# Nanobody mutations at a helical surface of a DUF1048 protein

The nanobody examined here covers a largely helical surface of a DUF1048 domain-containing protein from Micrococcales, where acidic and polar side chains lie beside exposed leucine and phenylalanine. All structures and outcomes reflect how a prediction model sees the interface, and none is an experimental measurement.

Target sequence: MIMWIEKVVGGLGDKKKYREYKQRVRRLPDGYRQTARALERYLMNLGPTGNGKNLIIMLNDLADLLEQSAAAGTPLREVVGTDPADFAEEFMQNHAGGSWIRSERERLGRAIDRAEAEQRP

Starting nanobody: QVQLVESGGGLVQPGGSLRLSCAASRSTAGLSYIGWYRQAPGKERESVASHRSFQSPEYADSVKGRFTISRDNAKNTVYLQMNSLKPEDTAVYYCTTRLFGDGRESWGQGTQVTVSS

Predicted complex (target, then binder):
């Protein structure tokens, strides 16, 4: 995971922001910390992104949400809902310029459109 | 299942300001979407401002530069700051929200804003 982050984040500033994120997660109360780590793992396993800055932004926004939820005493299930995968995927989709899945979905669509056009009768 | 209660409406003179509040029954940090709509008598409900979390807010052309959507997660409250109000802004204003991972939108009951001399 650290090697993966280093491949997609290039600058010293981005690596510092990732370390700061990890410190924020470490300081979360139990339950919220485990949730942050599980969501991070899920988001990372959806595949590499071409934009590590957007990944770091998304992870820090996740930390913001969990810190605020912990401070408010919001139960974890109310934060992530009954299907945490749906939560994580929508969370990713809402990040401007940060969802590599949206970019890859568009790339896939254009590739099929091009292939279809080459098959025109 | 987010319960929403709007407040802050009222009567104001043209050029005045109001701040609408929308108190949420759950943490606003978990909202994927916040919207403000309005409906004037005899007209269809229209979007005024919307904000998908982690994206830039969007505004109707008629209110750009005058209205600002925001939230205060410490207070579980969503806001619409309305400046330079015009008589055409007279309407019932509604807030709407949706939680991450939940396909259901929640709506408030609305608050009346009246702009007149």
């Amino acid at each position: 995971m650290i090697m993966w982050i280093e491949k997609v984040v290039g600058g010293l500033g981005d690596k510092k922001k990732y370390r700061e994120y990890k410190q924020r997660v470490r300081r979360l109360p139990d339950g919220y910390r485990q949730t942050a780590r599980a969501l991070e793992r899920y988001l990372m396993n959806l595949g590499p992104t071409g934009n590590g800055k957007n990944l770091i932004i998304m992870l820090n926004d996740l930390a913001d949400l969990l810190e605020q939820s912990a401070a408010a005493g919001t139960p974890l299930r109310e934060v992530v809902g009954t299907d945490p995968a749906d939560f994580a995927e929508e969370f990713m989709q809402n990040h401007a310029g940060g969802s590599w899945i949206r970019s890859e979905r568009e790339r896939l669509g254009r590739a099929i459109d091009r292939a279809e056009a080459e098959q025109r009768p | 299942q987010v319960q929403l209660v709007e407040s802050g409406g009222g009567l104001v003179q043209p050029g005045g300001s109001l701040r609408l509040s929308c108190a949420a029954s759950r943490s606003t940090a978990g909202l994927s979407y916040i919207g403000w709509y309005r409906q004037a008598p005899g007209k269809e409900r229209e979007s005024v401002a919307s904000h998908r979390s982690f994206q830039s807010p969007e505004y109707a052309d008629s209110v750009k530069g005058r209205f600002t959507i925001s939230r205060d997660n410490a207070k579980n409250t969503v806001y619409l700051q309305m400046n330079s109000l015009k008589p055409e802004d007279t309407a019932v204003y509604y807030c709407t929200t949706r939680l991450f991972g939940d396909g259901r939108e929640s709506w408030g009951q609305g608050t009346q804003v009246t702009v007149s001399s």

Residues are numbered sequentially along each chain, without an antibody numbering scheme. In the starting model, CDR1 places R26 against target E78, A29 against target L65, and S32 against target E90 and N94. F54 in CDR2 rests on target D61, F91, N94 and H95. In CDR3, R98 and G101 engage target E90, while F100 lies against target F87, E90, F91 and N94.

Each candidate carries mutations in the nanobody and is compared with the parent, the best design up to that point.

## F100Y

F100Y is predicted to destabilize the complex. The parent's F100 sits against the aromatic target residues F87 and F91, and tyrosine adds a hydroxyl that may be awkward to accommodate there. The candidate has no reliable binding pose, so this remains an inference, and F100 stays.

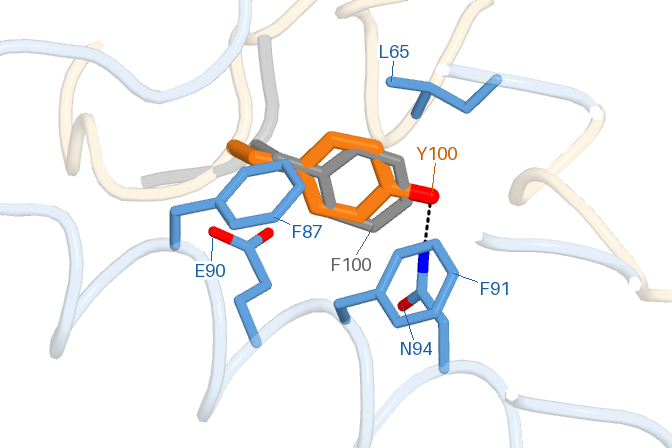
F100Y beside target L65, F87, E90, F91 and N94, with the old side chain in gray, the new one in orange and target residues in blue. The close-ups each come from a single predicted structure, whose polar contacts are dashed; only those that persist from model to model count as bonds in the text.

## R26E + S32T + F54Y

R26E + S32T + F54Y ranks worse than the parent. R26E turns the salt-bridge partner of target E78 into a like charge, S32T adds a methyl beside target E90, and F54Y adds a hydroxyl to the ring near target F91 and H95. Charge repulsion is a plausible cause, but the pose is uncertain and the effects cannot be separated. None is kept.

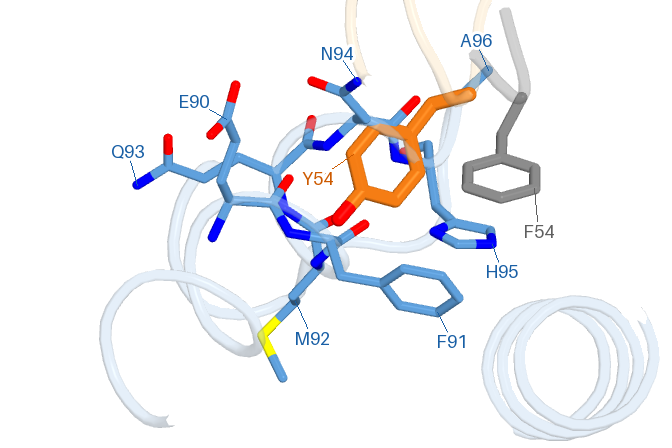
F54Y, overlaid on the parent's pose, with target E90 through A96.

## R98I + F100I + G101S

R98I + F100I + G101S is expected to reduce affinity. Isoleucine at 98 cannot form the salt bridge to target E90, and isoleucine at 100 lacks the flat ring that meets target F87 and F91. Serine may also constrain the backbone at 101, which hydrogen bonds to E90. With no dependable pose to distinguish these possibilities, the parent stands.

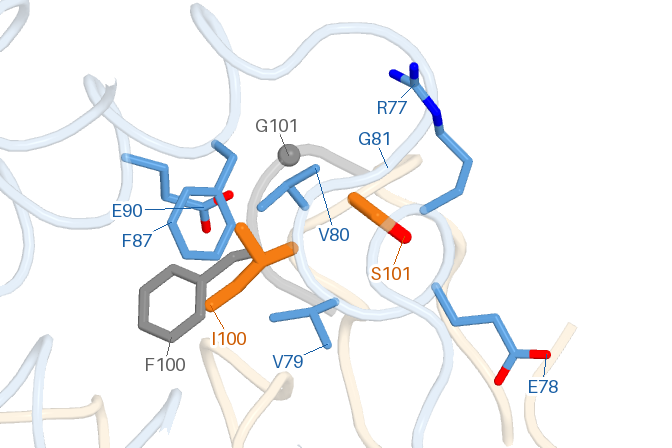
F100I and G101S, overlaid on the parent's pose, with target R77 through G81, F87 and E90.

## R98K

R98K scores above the parent and is carried forward. Lysine forms a salt bridge with target E90, just as arginine does. Its smaller charged group may fit more easily beside the other nanobody residues gathered around E90, although the contacts themselves do not explain the gain.

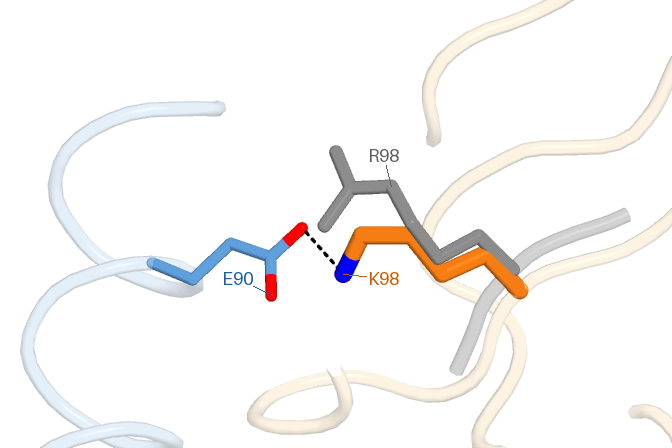
R98K with target E90.

## F100M

F100M is predicted to bind more weakly than the R98K parent. Methionine still reaches target F87, E90 and F91, but not N94. Elsewhere, the backbone of nanobody S53 loses the hydrogen bond it makes to N94 in this parent, while nanobody R26 gains one to the backbone of target E78. A flexible chain probably fills this aromatic site less well than a rigid ring, and F100 is retained.

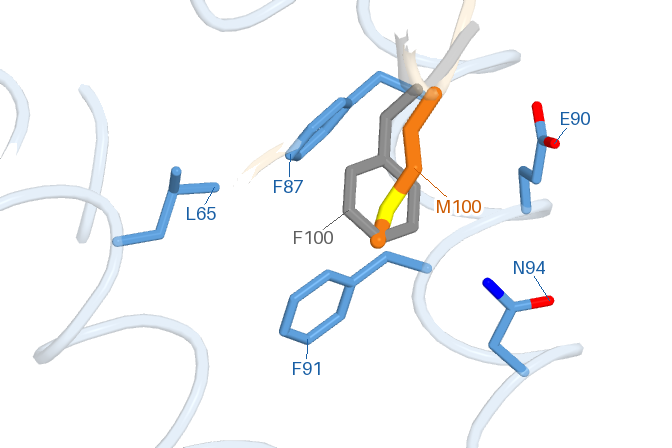
F100M with target L65, F87, E90, F91 and N94.

## G30A + S32P + S53R

G30A + S32P + S53R scores far below the parent. Alanine is a small addition at a position that only grazes target L65. Proline removes both the hydroxyl and the backbone NH of S32, a residue that hydrogen bonds to target E90 and N94, and arginine brings bulk where S53 approaches N94. Either of these two could disrupt the polar contacts, but no pose is resolved well enough to tell. The set is dropped.

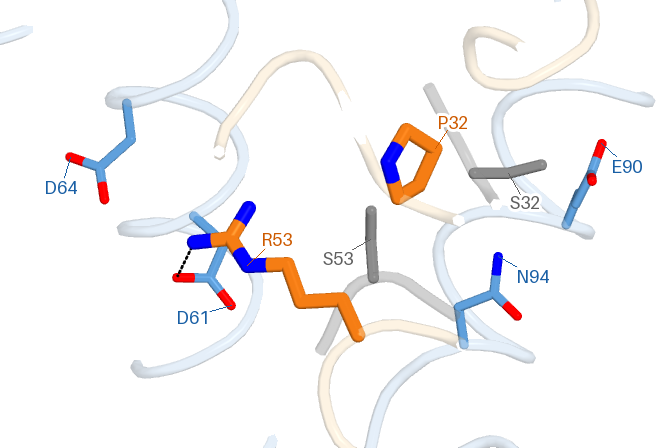
S53R and S32P with target D61, D64, E90 and N94.

## R26K + L99V + G101T

R26K + L99V + G101T ranks much worse than the parent. Lysine preserves the charge facing target E78 but has less reach than arginine. Valine shortens a residue that has only marginal contact with target E90, and threonine puts a branched side chain on a glycine whose backbone binds E90. The model finds no convincing arrangement, so no single mutation can be blamed, and all are discarded.

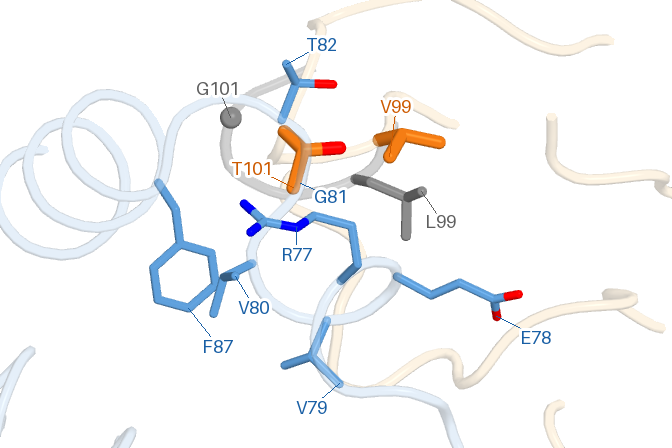
G101T and L99V, overlaid on the parent's pose, with target R77 through T82 and F87.

## G30L

G30L is predicted to stabilize the complex and joins R98K in the parent. Glycine hardly reaches target L65, whereas leucine nestles against both L65 and V79. Nanobody R26 also gains a hydrogen bond to the backbone of target E78, although nanobody F100 loses its contact with target N94. Covering the hydrophobic pair with an aliphatic side chain is the likely source of the improvement.

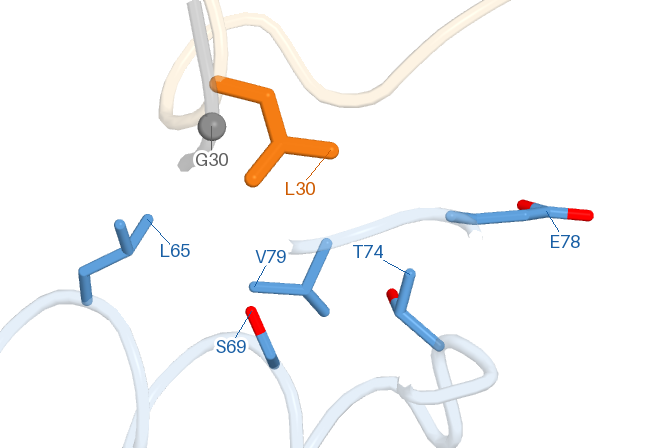
G30L with target L65, S69, T74, E78 and V79.

## A29N + Y33T + F100Y

A29N + Y33T + F100Y ranks about level with the parent. Where A29 only brushes target L65 and Q68, asparagine lies against Q68 and hydrogen bonds to it. Position 33 makes no consistent target contact before or after, and Y100 keeps the contacts of F100 with target F87, E90 and F91, so tyrosine can fit in this background.

However, nanobody S53 loses its backbone hydrogen bond to target N94, and nanobody R52 comes close to the like-charged target R102. Gains and losses may cancel, and the parent is unchanged.

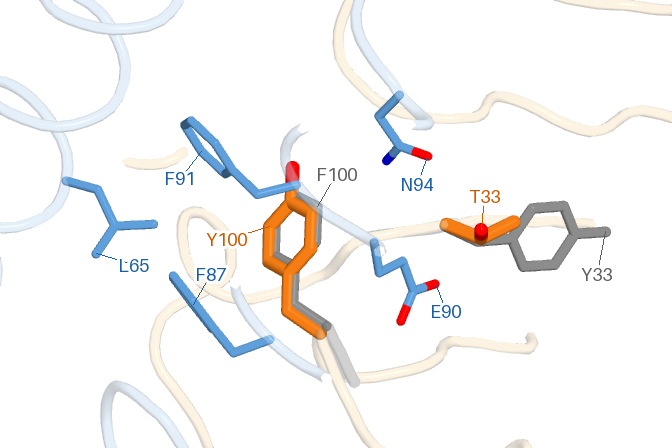
F100Y and Y33T with target L65, F87, E90, F91 and N94.

## F100E

F100E is predicted to destabilize the complex severely, and is rejected. No credible pose emerges. Glutamate removes the ring that meets target F87 and F91 and would place a negative charge beside target E90, so lost packing and repulsion probably both contribute.

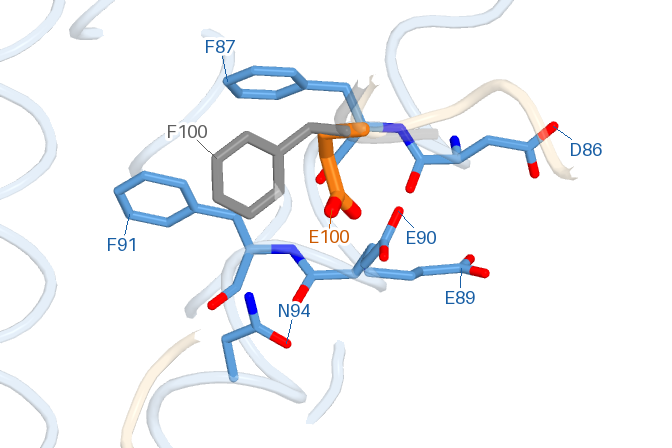
F100E, overlaid on the parent's pose, with target D86, F87, E89, E90, F91 and N94.

## A29N + Y33T + D102A

A29N + Y33T + D102A is expected to enhance affinity, and all three mutations enter the parent. N29 again contacts and hydrogen bonds to target Q68, and here it also bonds to the backbone of target L65. T33 remains without a stable target contact. Nanobody position 102 only skims target E90 as either residue, but alanine removes a negative charge near that glutamate.

The earlier candidate with A29N + Y33T carries F100Y in place of D102A and only ties. The difference could therefore reflect keeping F100, removing the charge, or both.

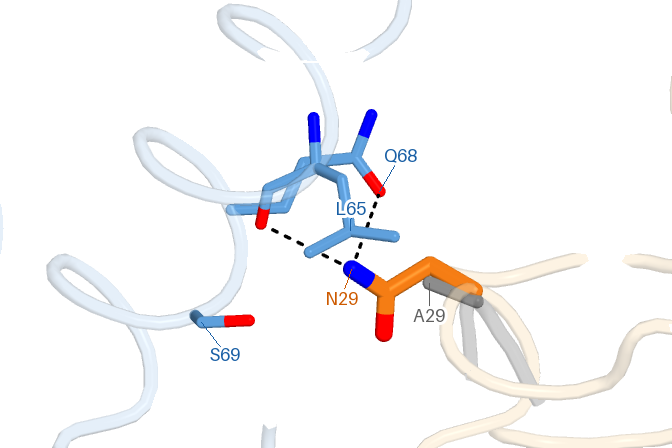
A29N with target L65, Q68 and S69.

## L30P

L30P ranks far worse than the new parent. Proline still contacts target L65 and V79, but its CDR1 neighbors suffer. R26 loses its packing against target E78 and its hydrogen bond to that residue's backbone, and N29 loses its hydrogen bond to target Q68. Proline's constrained backbone probably reshapes the loop, and L30 is kept.

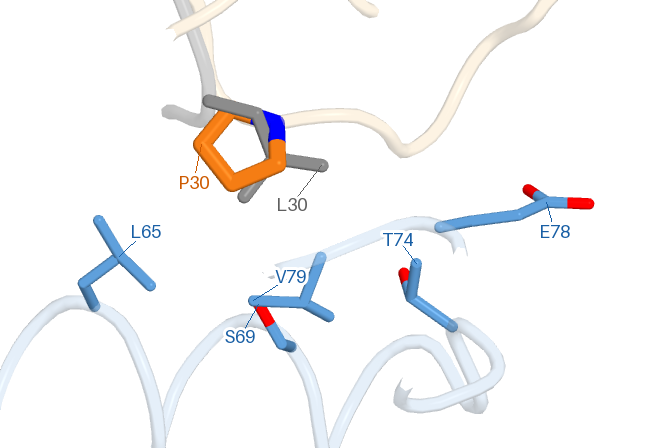
L30P with target L65, S69, T74, E78 and V79.

## S53G

S53G is predicted to bind much more weakly and is not adopted. S53 hydrogen bonds to target N94 through its backbone, which glycine could in principle also do. The candidate nevertheless lacks a reliable pose. The parent's contacts do not explain this, though added flexibility in CDR2 is one possibility.

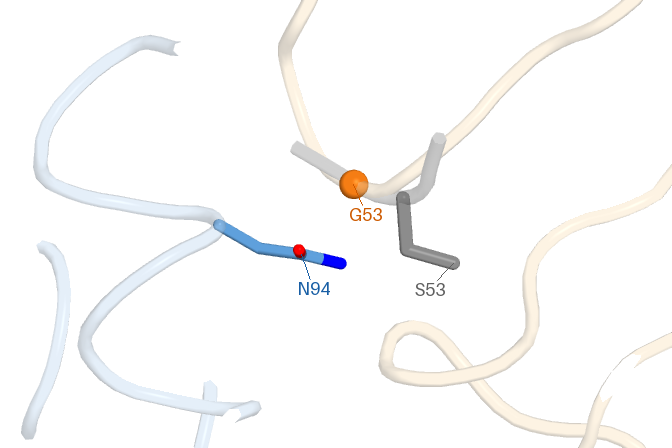
S53G, overlaid on the parent's pose, with target N94.

## L30Y

L30Y scores well below the parent, which keeps its leucine. The model cannot place this candidate with confidence. The space against target L65 and V79 that accepts leucine may be poorly shaped for a longer, rigid ring with a polar tip.

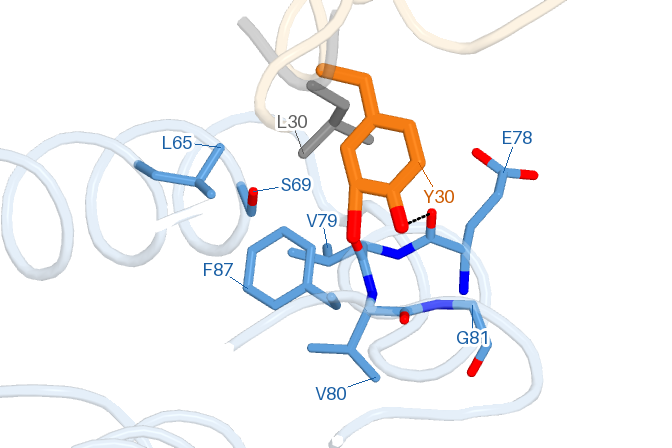
L30Y with target L65, S69, E78 through G81 and F87.

## F54G

F54G is expected to reduce affinity sharply, so F54 stays. Glycine removes the whole side chain that spans target D61, F91, N94 and H95, and no well-defined pose remains. The result suggests that this ring is a main anchor for CDR2.

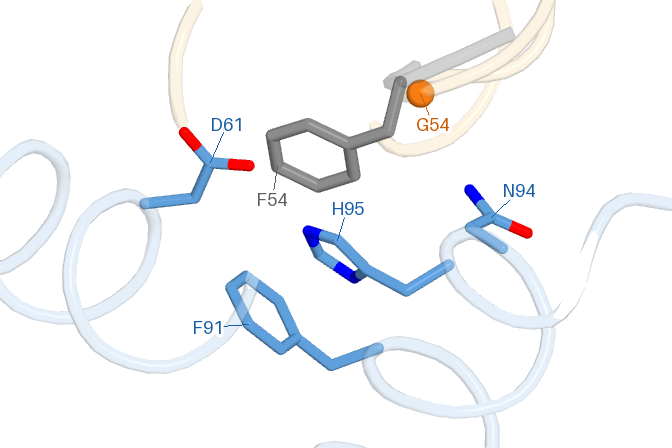
F54G, overlaid on the parent's pose, with target D61, F91, N94 and H95.

## R26L

R26L is predicted to destabilize the complex strongly and is discarded. Arginine lies along target E78, forms a salt bridge with it and hydrogen bonds to its backbone. A leucine side chain can supply neither polar interaction, which probably explains why the model no longer settles on a pose.

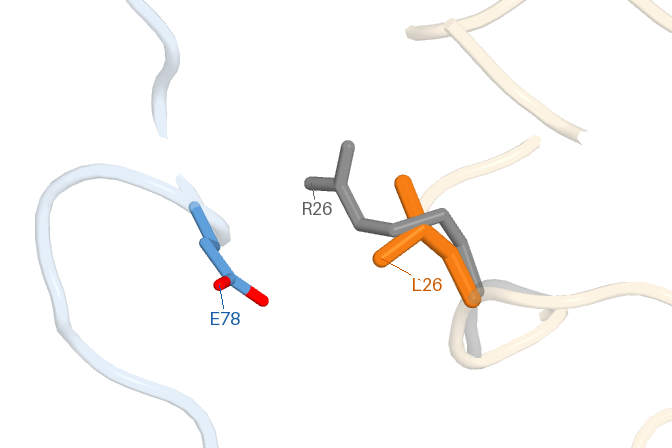
R26L, overlaid on the parent's pose, with target E78.

## The resulting design and what the target favors

The best design combines A29N + G30L + Y33T + R98K + D102A. It ranks far better than the starting nanobody, and its predicted interface is moderately confident.

Final nanobody: QVQLVESGGGLVQPGGSLRLSCAASRSTNLLSTIGWYRQAPGKERESVASHRSFQSPEYADSVKGRFTISRDNAKNTVYLQMNSLKPEDTAVYYCTTKLFGAGRESWGQGTQVTVSS

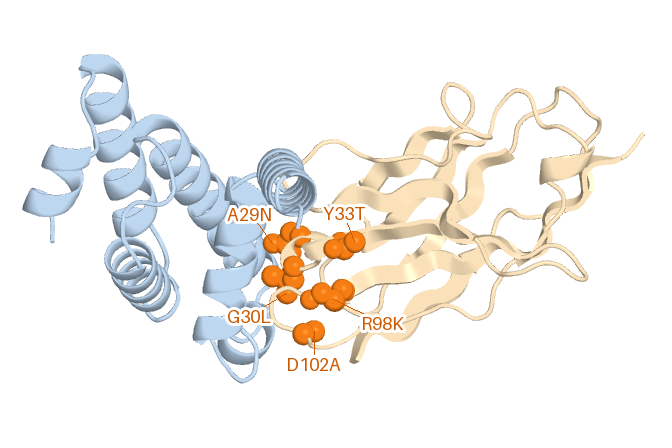
The whole final complex, with the target in pale blue, the nanobody in pale orange and side chains that differ from the start as orange spheres.

The predictions favor hydrophobic anchors surrounded by matched polar contacts. Phenylalanine suits nanobody positions 54 and 100, on the target surface around F87, F91 and H95, and leucine suits position 30, against target L65 and V79. The target's glutamates are best met by positive charges, with R26 at E78 and K98 at E90.

Nanobody S32 and the G101 backbone also hydrogen bond to target E90, while S32, R52, S53 and Q55 bond to target N94. Asparagine at nanobody position 29 adds bonds to target Q68 and the L65 backbone, although its benefit is never isolated.

The predictions disfavor removing the ring at 54, replacing the ring at 100 with methionine or glutamate, and giving up the charge at 26. They also disfavor proline or tyrosine at 30 and glycine at 53. Mutations at 32 and 101 appear only in combinations that rank worse, so keeping serine and glycine there is the cautious choice.